Researcher: How does an antibody grip a helical surface where leucines lie among glutamates and an arginine, so that covering the greasy patches also means accommodating charges? The target is a GTP-binding protein from Burkholderiales.

Target sequence: MELLNHDLTHEFPQYLGKMSGLKASDAHFSTLCERYDAHNHTITQYEQGKTAIADDALEVMKKERLELKDAIYQLLKAD

Starting antibody Fv: VH: EVTLKESGPALVKPTQTLTLTCTFSGFSLSTDGIGGGWIRQPPGKALEWLANIDDEDKKDYNPSLKNRLTISKDTSKNQVVLTMTNMDPVDTATYYCARSIQGGFDVWGQGTMVTVSS VL: DIQMTQSPSSLSASVGDRVTITCLASNNVVYYLAWYQQKPGKAPKLLIYARSRLQSGVPSRFSGSGSGTDYTLTISSLQPEDFATYYCQQEFANPWTFGGGTKVEIK

Here is the predicted structure of the unmutated complex.
Amino acid sequence: MELLNHDLTHEFPQYLGKMSGLKASDAHFSTLCERYDAHNHTITQYEQGKTAIADDALEVMKKERLELKDAIYQLLKAD
Amino acid sequence: EVTLKESGPALVKPTQTLTLTCTFSGFSLSTDGIGGGWIRQPPGKALEWLANIDDEDKKDYNPSLKNRLTISKDTSKNQVVLTMTNMDPVDTATYYCARSIQGGFDVWGQGTMVTVSS
Amino acid sequence: DIQMTQSPSSLSASVGDRVTITCLASNNVVYYLAWYQQKPGKAPKLLIYARSRLQSGVPSRFSGSGSGTDYTLTISSLQPEDFATYYCQQEFANPWTFGGGTKVEIK
């Protein structure tokens, strides 16, 4: 369901330009985004019913996605 | 019970290619979310990660080894294979294979000592 | 490459002591941090993964904590069987680097 989209572009609409720039120039930032996107993809697969998982395991994965998002945000807000 | 066993030569001459095989027992290597990796430890020194191959055949290599490494998986034989070219005496170490899961290496082989000398 | 600096490199402690080992990453590894125990002549054994998750069969006296670049392994009450070398490893970025190890000796 597209209403639960947690893509980085939906999470940080105010930073679209900076994200593109940092992905190209900063390997660590690029890795953070890759980790987030992979983790988010896995969560999305479970929420769409494509793979079964226990509810408590899904909640742990969502907390991990949030930690990745927070690490990305710290770099985006830095000047 | 899941066990892993490394096999390969104990002695290799400089410049030769080392091939190590890891055989999984009690577990199928075709299981989703499960991979295989290789780690080495020179005598008295710290662990050094070498390579990993995941359940989708994604291969990751330690870049410090300058493309000397090749990892492959044969699910029909339940094996992961590491090839390391141009061996040097500094590569003398115990070589471990390990089962990789999300977040770590949860089962390890006993290790095989590989000595590189003239 | 993300460098992992463990401290102390060795320590000596008594049975029953609380032991703390630290691991400092040269860049943010978020929660991609594992701890291993290795006894002499044996393969490493996974203790903690994903920063704080206890591997099955590992005694609850072992715990992991930390965030960002600073991570800690704690043994709440040291037992004689805990004599070993402990390694942290980050699995955030290739190469998946290990720390230099911390040797724990039971006094």

Modeller: All the structures and binding effects here come from computation rather than measurement. Numbering runs sequentially along each chain.

Light-chain N27 and N28 meet target H28, while light-chain V30 and Y31 cover target E67 and L68, with Y31 also reaching E64. Light-chain R51 and R53 form salt bridges to target E67 and E64, respectively. Light-chain Y32, E91 and F92 gather around target R35, and F92 extends over target H28, T31 and L32.

Researcher: What happens with light-chain V30→N, Y31→L, Y32→W and R51→S?

Modeller: Computed binding drops sharply. These mutations alter the CDR-L1 packing and remove the charge facing target E67. No reliable pose emerges, so the damage cannot be localized.

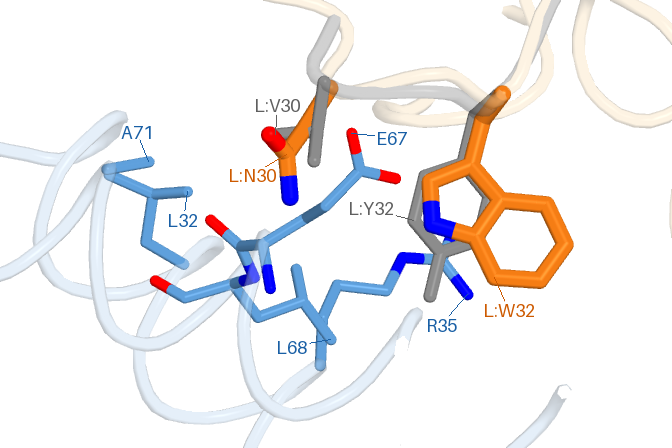
Overlay of light-chain Y32→W and V30→N near target L32, R35, E67 and L68, with old side chains gray, new ones orange and target residues blue. These views use one predicted model apiece and draw its polar contacts as dashes; the text follows the consensus of the predictions, so the two can differ.

Researcher: And light-chain Y31→G, R51→N, E91→N and F92→V?

Modeller: The calculation strongly disfavors them. Removing aromatic rings and target E67's charge partner plausibly strips away support, although the new binding geometry is uncertain.

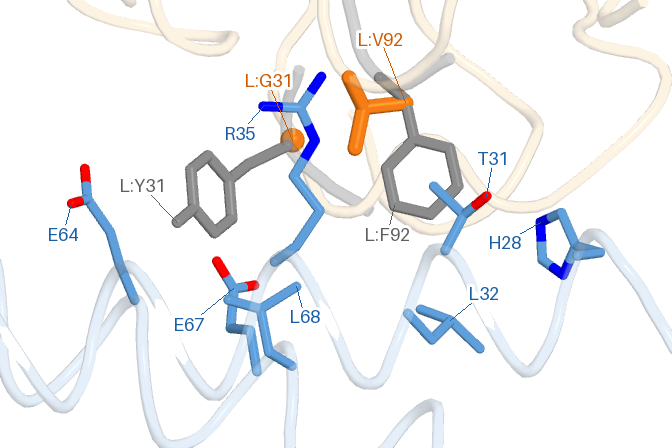
Overlay of light-chain F92→V and Y31→G near target H28, R35, E64 and L68.

Researcher: How about light-chain Y31→K with E91→D?

Modeller: Predicted binding is weaker. Lysine might seem suited to target E64 and E67, but it lacks tyrosine's flat packing face. Aspartate shortens a residue that had a backbone hydrogen bond to target R35. Without a dependable pose, either could be responsible.

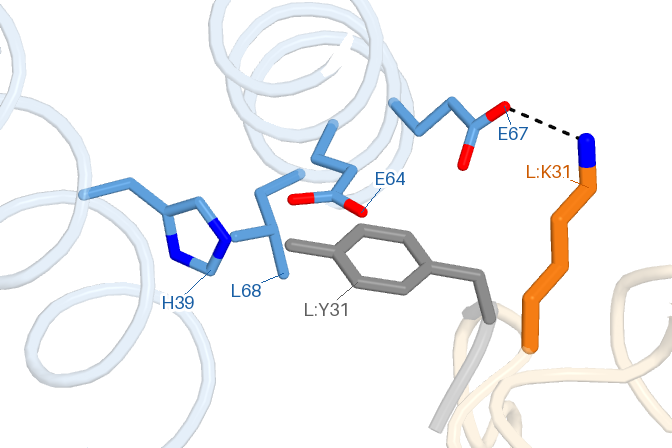
Light-chain Y31→K beside target H39, E64, E67 and L68.

Researcher: What does light-chain R53→K do alone, in CDR-L2?

Modeller: It is predicted to be very damaging. Arginine pairs with target E64, whereas the lysine variant cannot be placed confidently. Lysine keeps the charge, so reach or hydrogen-bond geometry may matter in this background.

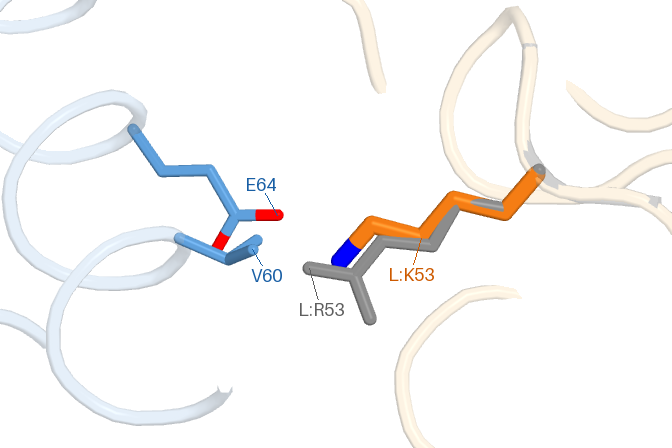
Overlay of light-chain R53→K near target V60 and E64.

Researcher: Suppose the step combines light-chain N27→H, N28→Y, Y31→N and F92→Q.

Modeller: That is far inferior by the score, and the start remains the current lead. Both asparagines at target H28 change, and amides replace the rings covering target L32 and L68. Lost hydrophobic packing is plausible, but no trustworthy pose confirms it.

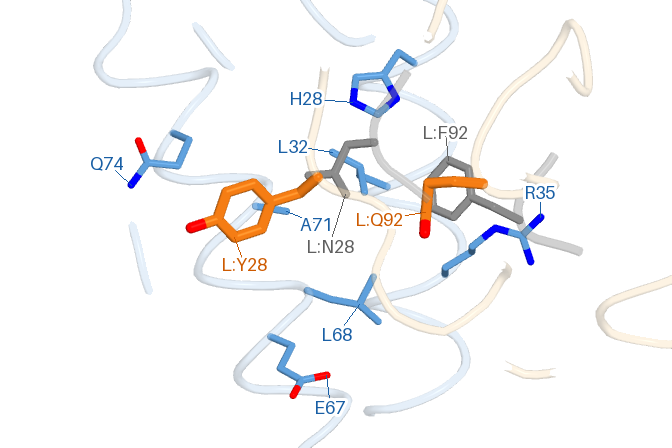
Light-chain F92→Q and N28→Y near target H28, L32, R35 and A71.

Researcher: And light-chain N27→E, in CDR-L1?

Modeller: Computed binding goes up, making this the current lead. Asparagine rests against target H28, but glutamate has no lasting contact. Heavy-chain K58 gains a hydrogen bond to target T31, and light-chain Y32 reaches target L68. Meanwhile, light-chain N28, V30 and F92 lose contacts with target H28, L68 and T31, respectively. The benefit may be indirect.

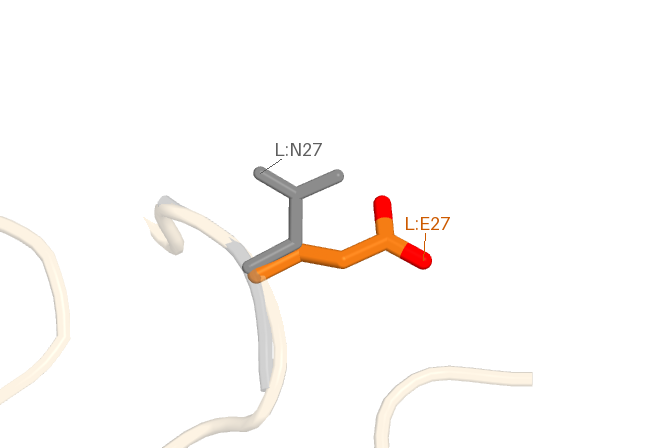
Overlay of light-chain N27→E, with no target residue close enough to draw.

Researcher: What about heavy-chain G104→I with light-chain E27→N, Y31→F and R53→K?

Modeller: The calculation favors this set, and it all carries forward. Light-chain F31 lies against target H39 and E67 as well as E64 and L68, which the tyrosine already touches. Dropping the hydroxyl may let the ring settle more snugly. Light-chain N27 regains target H28, the other contacts lost in the previous step return, and the heavy-chain K58 bond disappears.

Heavy-chain I104, in CDR-H3, makes no persistent contact. Light-chain K53 keeps the bridge to target E64, so its earlier penalty may depend on context. No single mutation can take the credit.

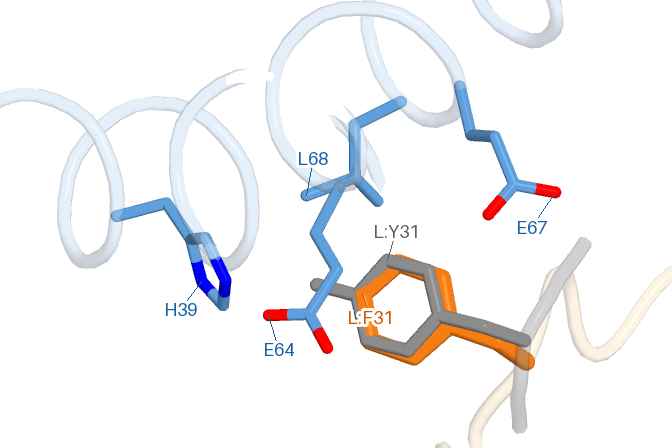
Light-chain Y31→F beside target H39, E64, E67 and L68.

Researcher: How do light-chain N27→F and R51→S fare?

Modeller: Predicted binding is much weaker, with the pose unresolved. A bulky ring replaces the amide beside target H28, and serine cannot supply a salt bridge to target E67. Either could contribute.

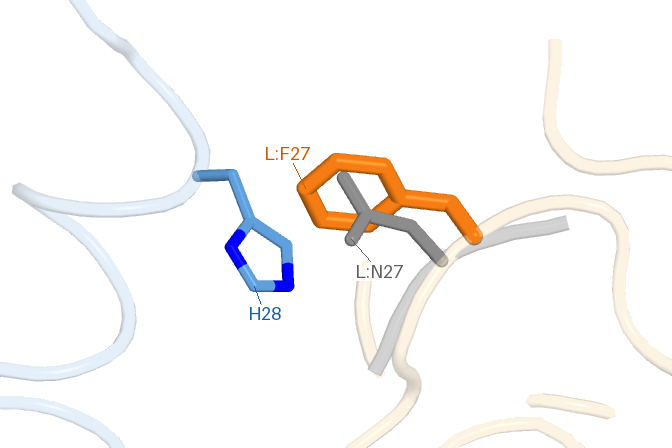
Overlay of light-chain N27→F near target H28.

Researcher: Consider light-chain N28→Q, Y32→W, R51→K and A93→N.

Modeller: Together they are strongly disfavored by the calculation. The replacements keep their predecessors' contacts, and glutamine even adds packing and a hydrogen bond at target A71. However, target R35 loses its backbone hydrogen bond with light-chain E91 and its packing with light-chain F92, which may outweigh those gains.

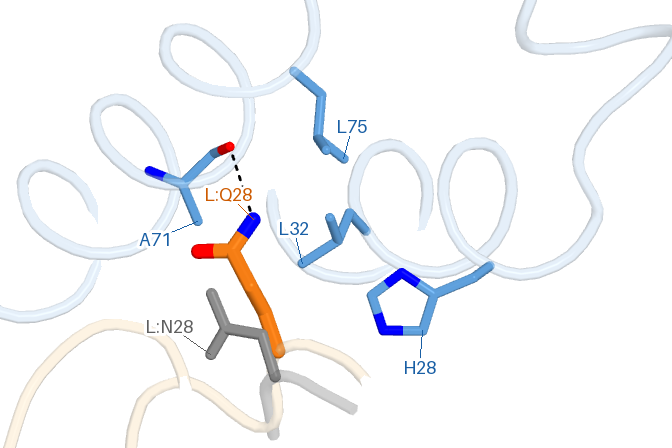
Light-chain N28→Q among target H28, L32, A71 and L75.

Researcher: What does light-chain K53→I do by itself?

Modeller: Computed binding goes down. Isoleucine gives up the salt bridge to target E64 without finding another partner, and light-chain Y32 slips off target L68. Positive charge probably helps here, though the arginine-to-lysine result suggests that charge alone is insufficient.

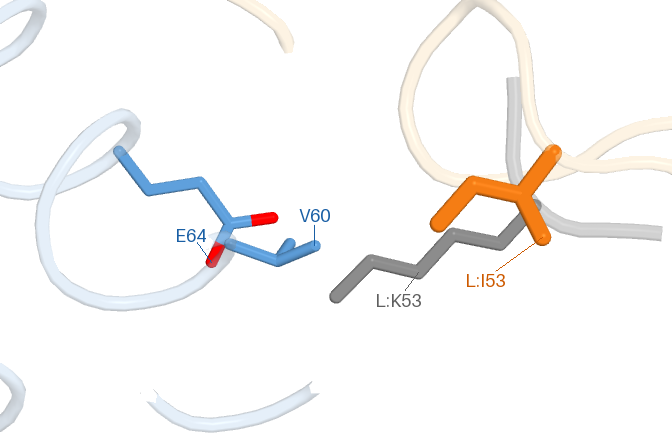
Light-chain K53→I near target V60 and E64.

Researcher: And heavy-chain D60→Y with light-chain N27→E, K53→R and A93→P?

Modeller: They are predicted to be highly damaging. Heavy-chain position 60, in CDR-H2, stays out of contact. Arginine still pairs with target E64, while glutamate leaves target H28 and proline leans on it. Backbone hydrogen bonds vanish between light-chain N28 and target H28, and between light-chain E91 and F92 and target R35. Light-chain R51 also approaches the like-charged target K63. Proline may distort CDR-L3, but its effect is not isolated.

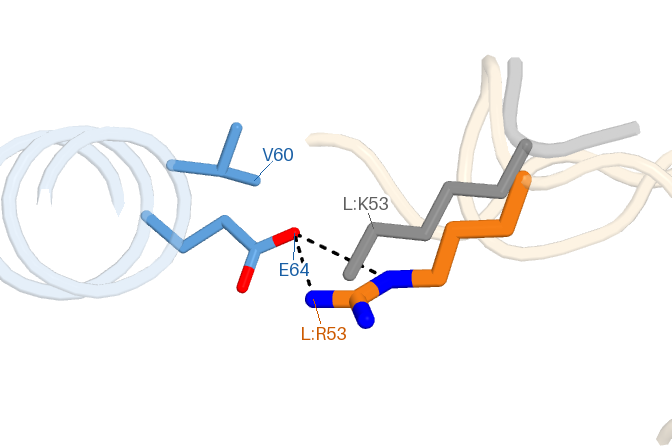
Light-chain K53→R near target V60 and E64.

Researcher: What follows from light-chain N28→Y, F31→H, K53→Y and F92→N?

Modeller: Computed binding falls steeply, and no convincing pose remains. The phenylalanines covering target L68 and L32 become more polar residues, and target E64 loses its positive partner. Several losses may add together.

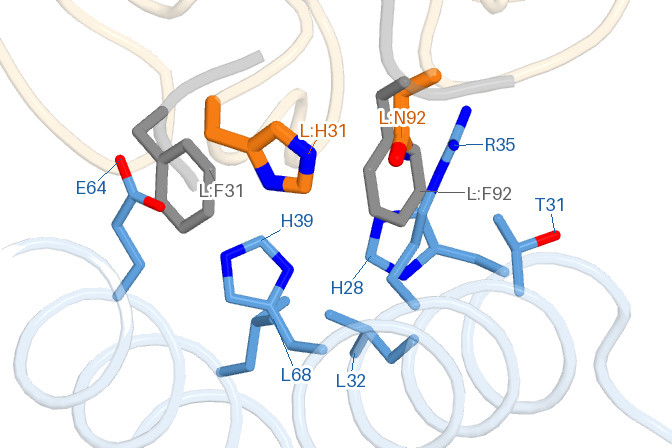
Overlay of light-chain F31→H and F92→N near target L32, R35, E64 and L68.

Researcher: How about light-chain N27→E, N28→D, Y32→F and K53→R?

Modeller: By the score, this variant is far inferior. Glutamate only grazes target H28, but the other replacements retain their interactions, so contacts do not explain the size of the drop. Added negative charge or the missing tyrosine hydroxyl could matter.

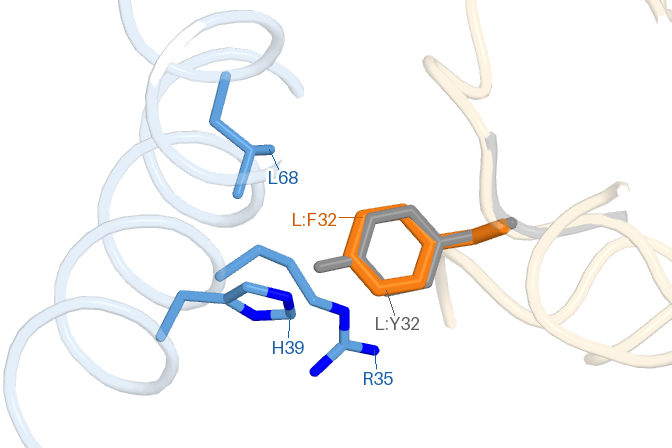
Light-chain Y32→F beside target R35, H39 and L68.

Researcher: And light-chain Y32→I alone?

Modeller: Predicted binding is far weaker. Tyrosine touches target R35 and L68, whereas isoleucine reaches only R35. A short, branched side chain is probably a poor substitute for a broad ring beside arginine's flat, charged group.

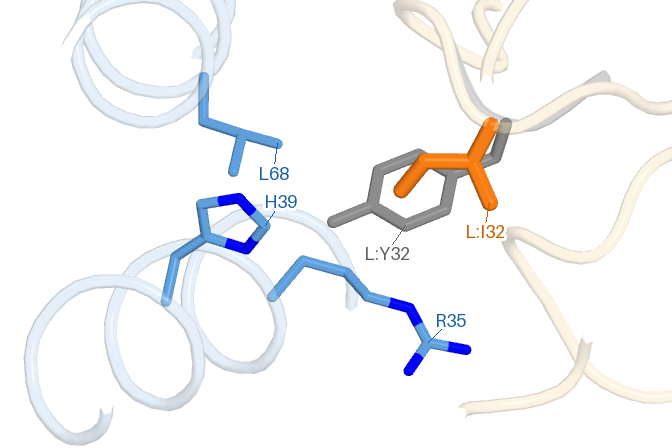
Light-chain Y32→I beside target R35, H39 and L68.

Researcher: Suppose the mutations are light-chain N28→R, K53→S, F92→Y and A93→Y.

Modeller: The calculation heavily disfavors them. In a shifted pose, the new arginine pairs with target D70 in place of the bond to H28, and both new tyrosines contact target H28. But light-chain position 92 leaves target T31 and R35, serine abandons target E64, and light-chain N27 and V30 lose their packing. The new contacts apparently cannot compensate.

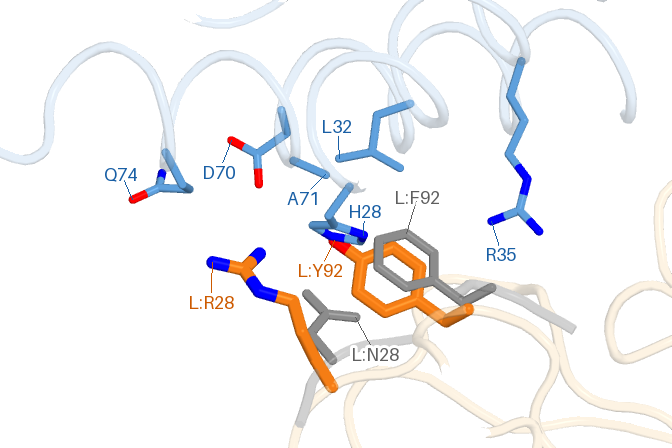
Overlay of light-chain F92→Y and N28→R near target H28, L32, R35 and D70.

Researcher: What about light-chain V29→I in CDR-L1 and N94→P in CDR-L3?

Modeller: Predicted binding is stronger, and both join the current lead. Neither position holds a target contact before or after, and light-chain F92 even loses its packing against target R35, so contacts do not explain the gain. Isoleucine might fill space within its loop, and proline might restrict backbone motion.

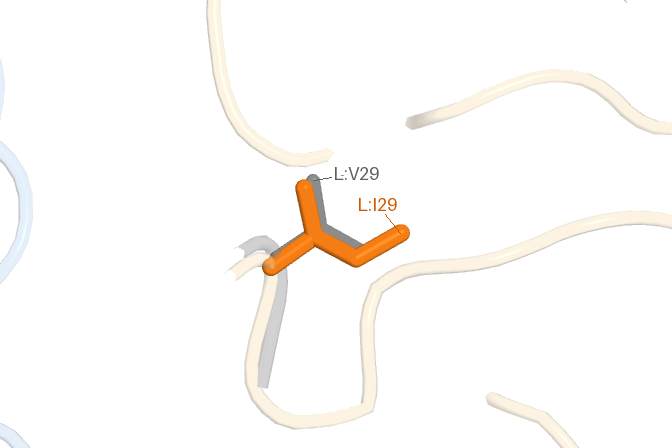
Light-chain V29→I, with no target residue close enough to draw.

Researcher: How do light-chain Y32→R, R51→N, E91→R and A93→V compare?

Modeller: Computed binding goes down a long way. The pose moves, with light-chain R32 and R91 leaving target R35 to pair with target E67 and E64, respectively. Valine settles against target T31, and contacts appear at target H41, V60 and A71. Yet light-chain positions 51 and 53 lose their bridges, and light-chain F31 leaves target E64 and L68. The new charge pairs seem to displace the existing arrangement.

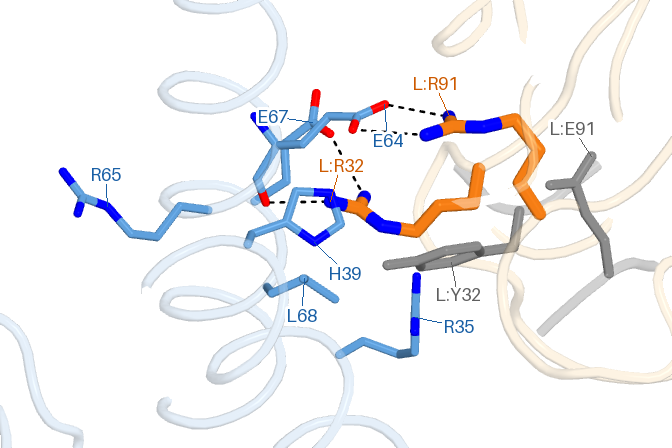
Light-chain Y32→R and E91→R near target R35, E64, E67 and L68.

Researcher: And light-chain Y32→E?

Modeller: It is predicted to be severely damaging. Glutamate trades ring packing for a salt bridge to target R35, while light-chain E91 loses its backbone hydrogen bond to that arginine. As with isoleucine, losing the ring probably matters, even when the replacement has a complementary charge.

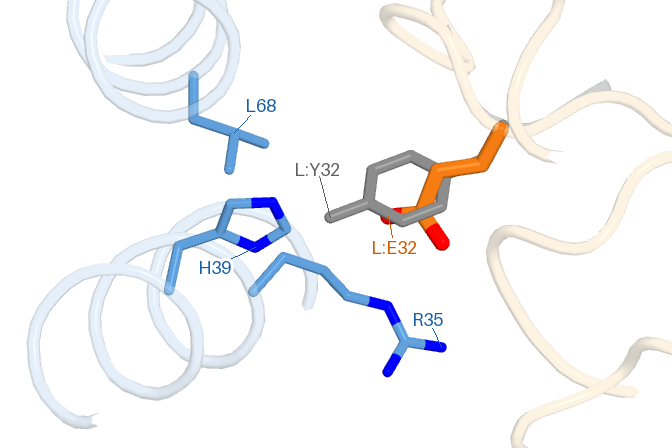
Light-chain Y32→E beside target R35, H39 and L68.

Researcher: Which design ranks highest overall?

Modeller: The one carrying heavy-chain G104→I and light-chain V29→I, Y31→F, R53→K and N94→P. Its predicted binding is much stronger than the start's, and its interface is modelled confidently.

Its sequence is: VH: EVTLKESGPALVKPTQTLTLTCTFSGFSLSTDGIGGGWIRQPPGKALEWLANIDDEDKKDYNPSLKNRLTISKDTSKNQVVLTMTNMDPVDTATYYCARSIQGIFDVWGQGTMVTVSS VL: DIQMTQSPSSLSASVGDRVTITCLASNNIVFYLAWYQQKPGKAPKLLIYARSKLQSGVPSRFSGSGSGTDYTLTISSLQPEDFATYYCQQEFAPPWTFGGGTKVEIK

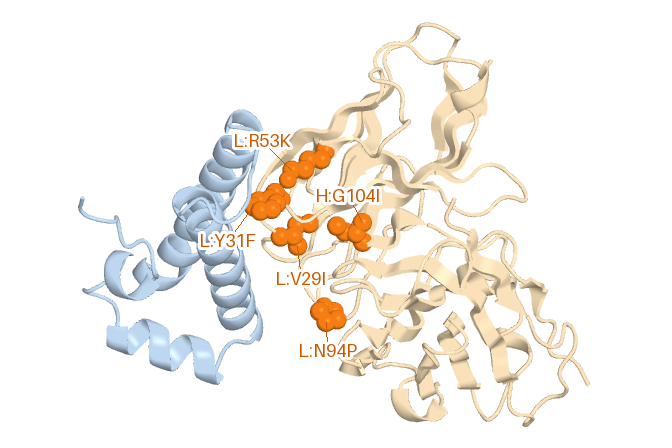
The whole final complex, with the target pale blue, the binder pale orange and side chains differing from the start as orange spheres.

Researcher: So what does this target want from a binder?

Modeller: The predictions favor aromatic packing flanked by charge pairs. Hydrophobic light-chain V30 and F31 cover the patch around target L68, light-chain F92 covers target H28, T31 and L32, and light-chain Y32 lies against target R35. Positive light-chain R51 and K53 meet target E67 and E64. Small amides at light-chain 27 and 28 sit by target H28, and backbone hydrogen bonds link light-chain E91 and F92 to target R35. Light-chain I29 and P94 are favored as a pair, perhaps for loop support.

Single mutations give the clearest case for keeping light-chain Y32 and a positive residue at light-chain 53, where the choice between arginine and lysine appears to depend on context. The other preferences rest mostly on combined changes. The calculations disfavor trading the rings for small or polar side chains, removing the glutamates' partners, and adding salt bridges at the expense of the packing and backbone bonds around target R35.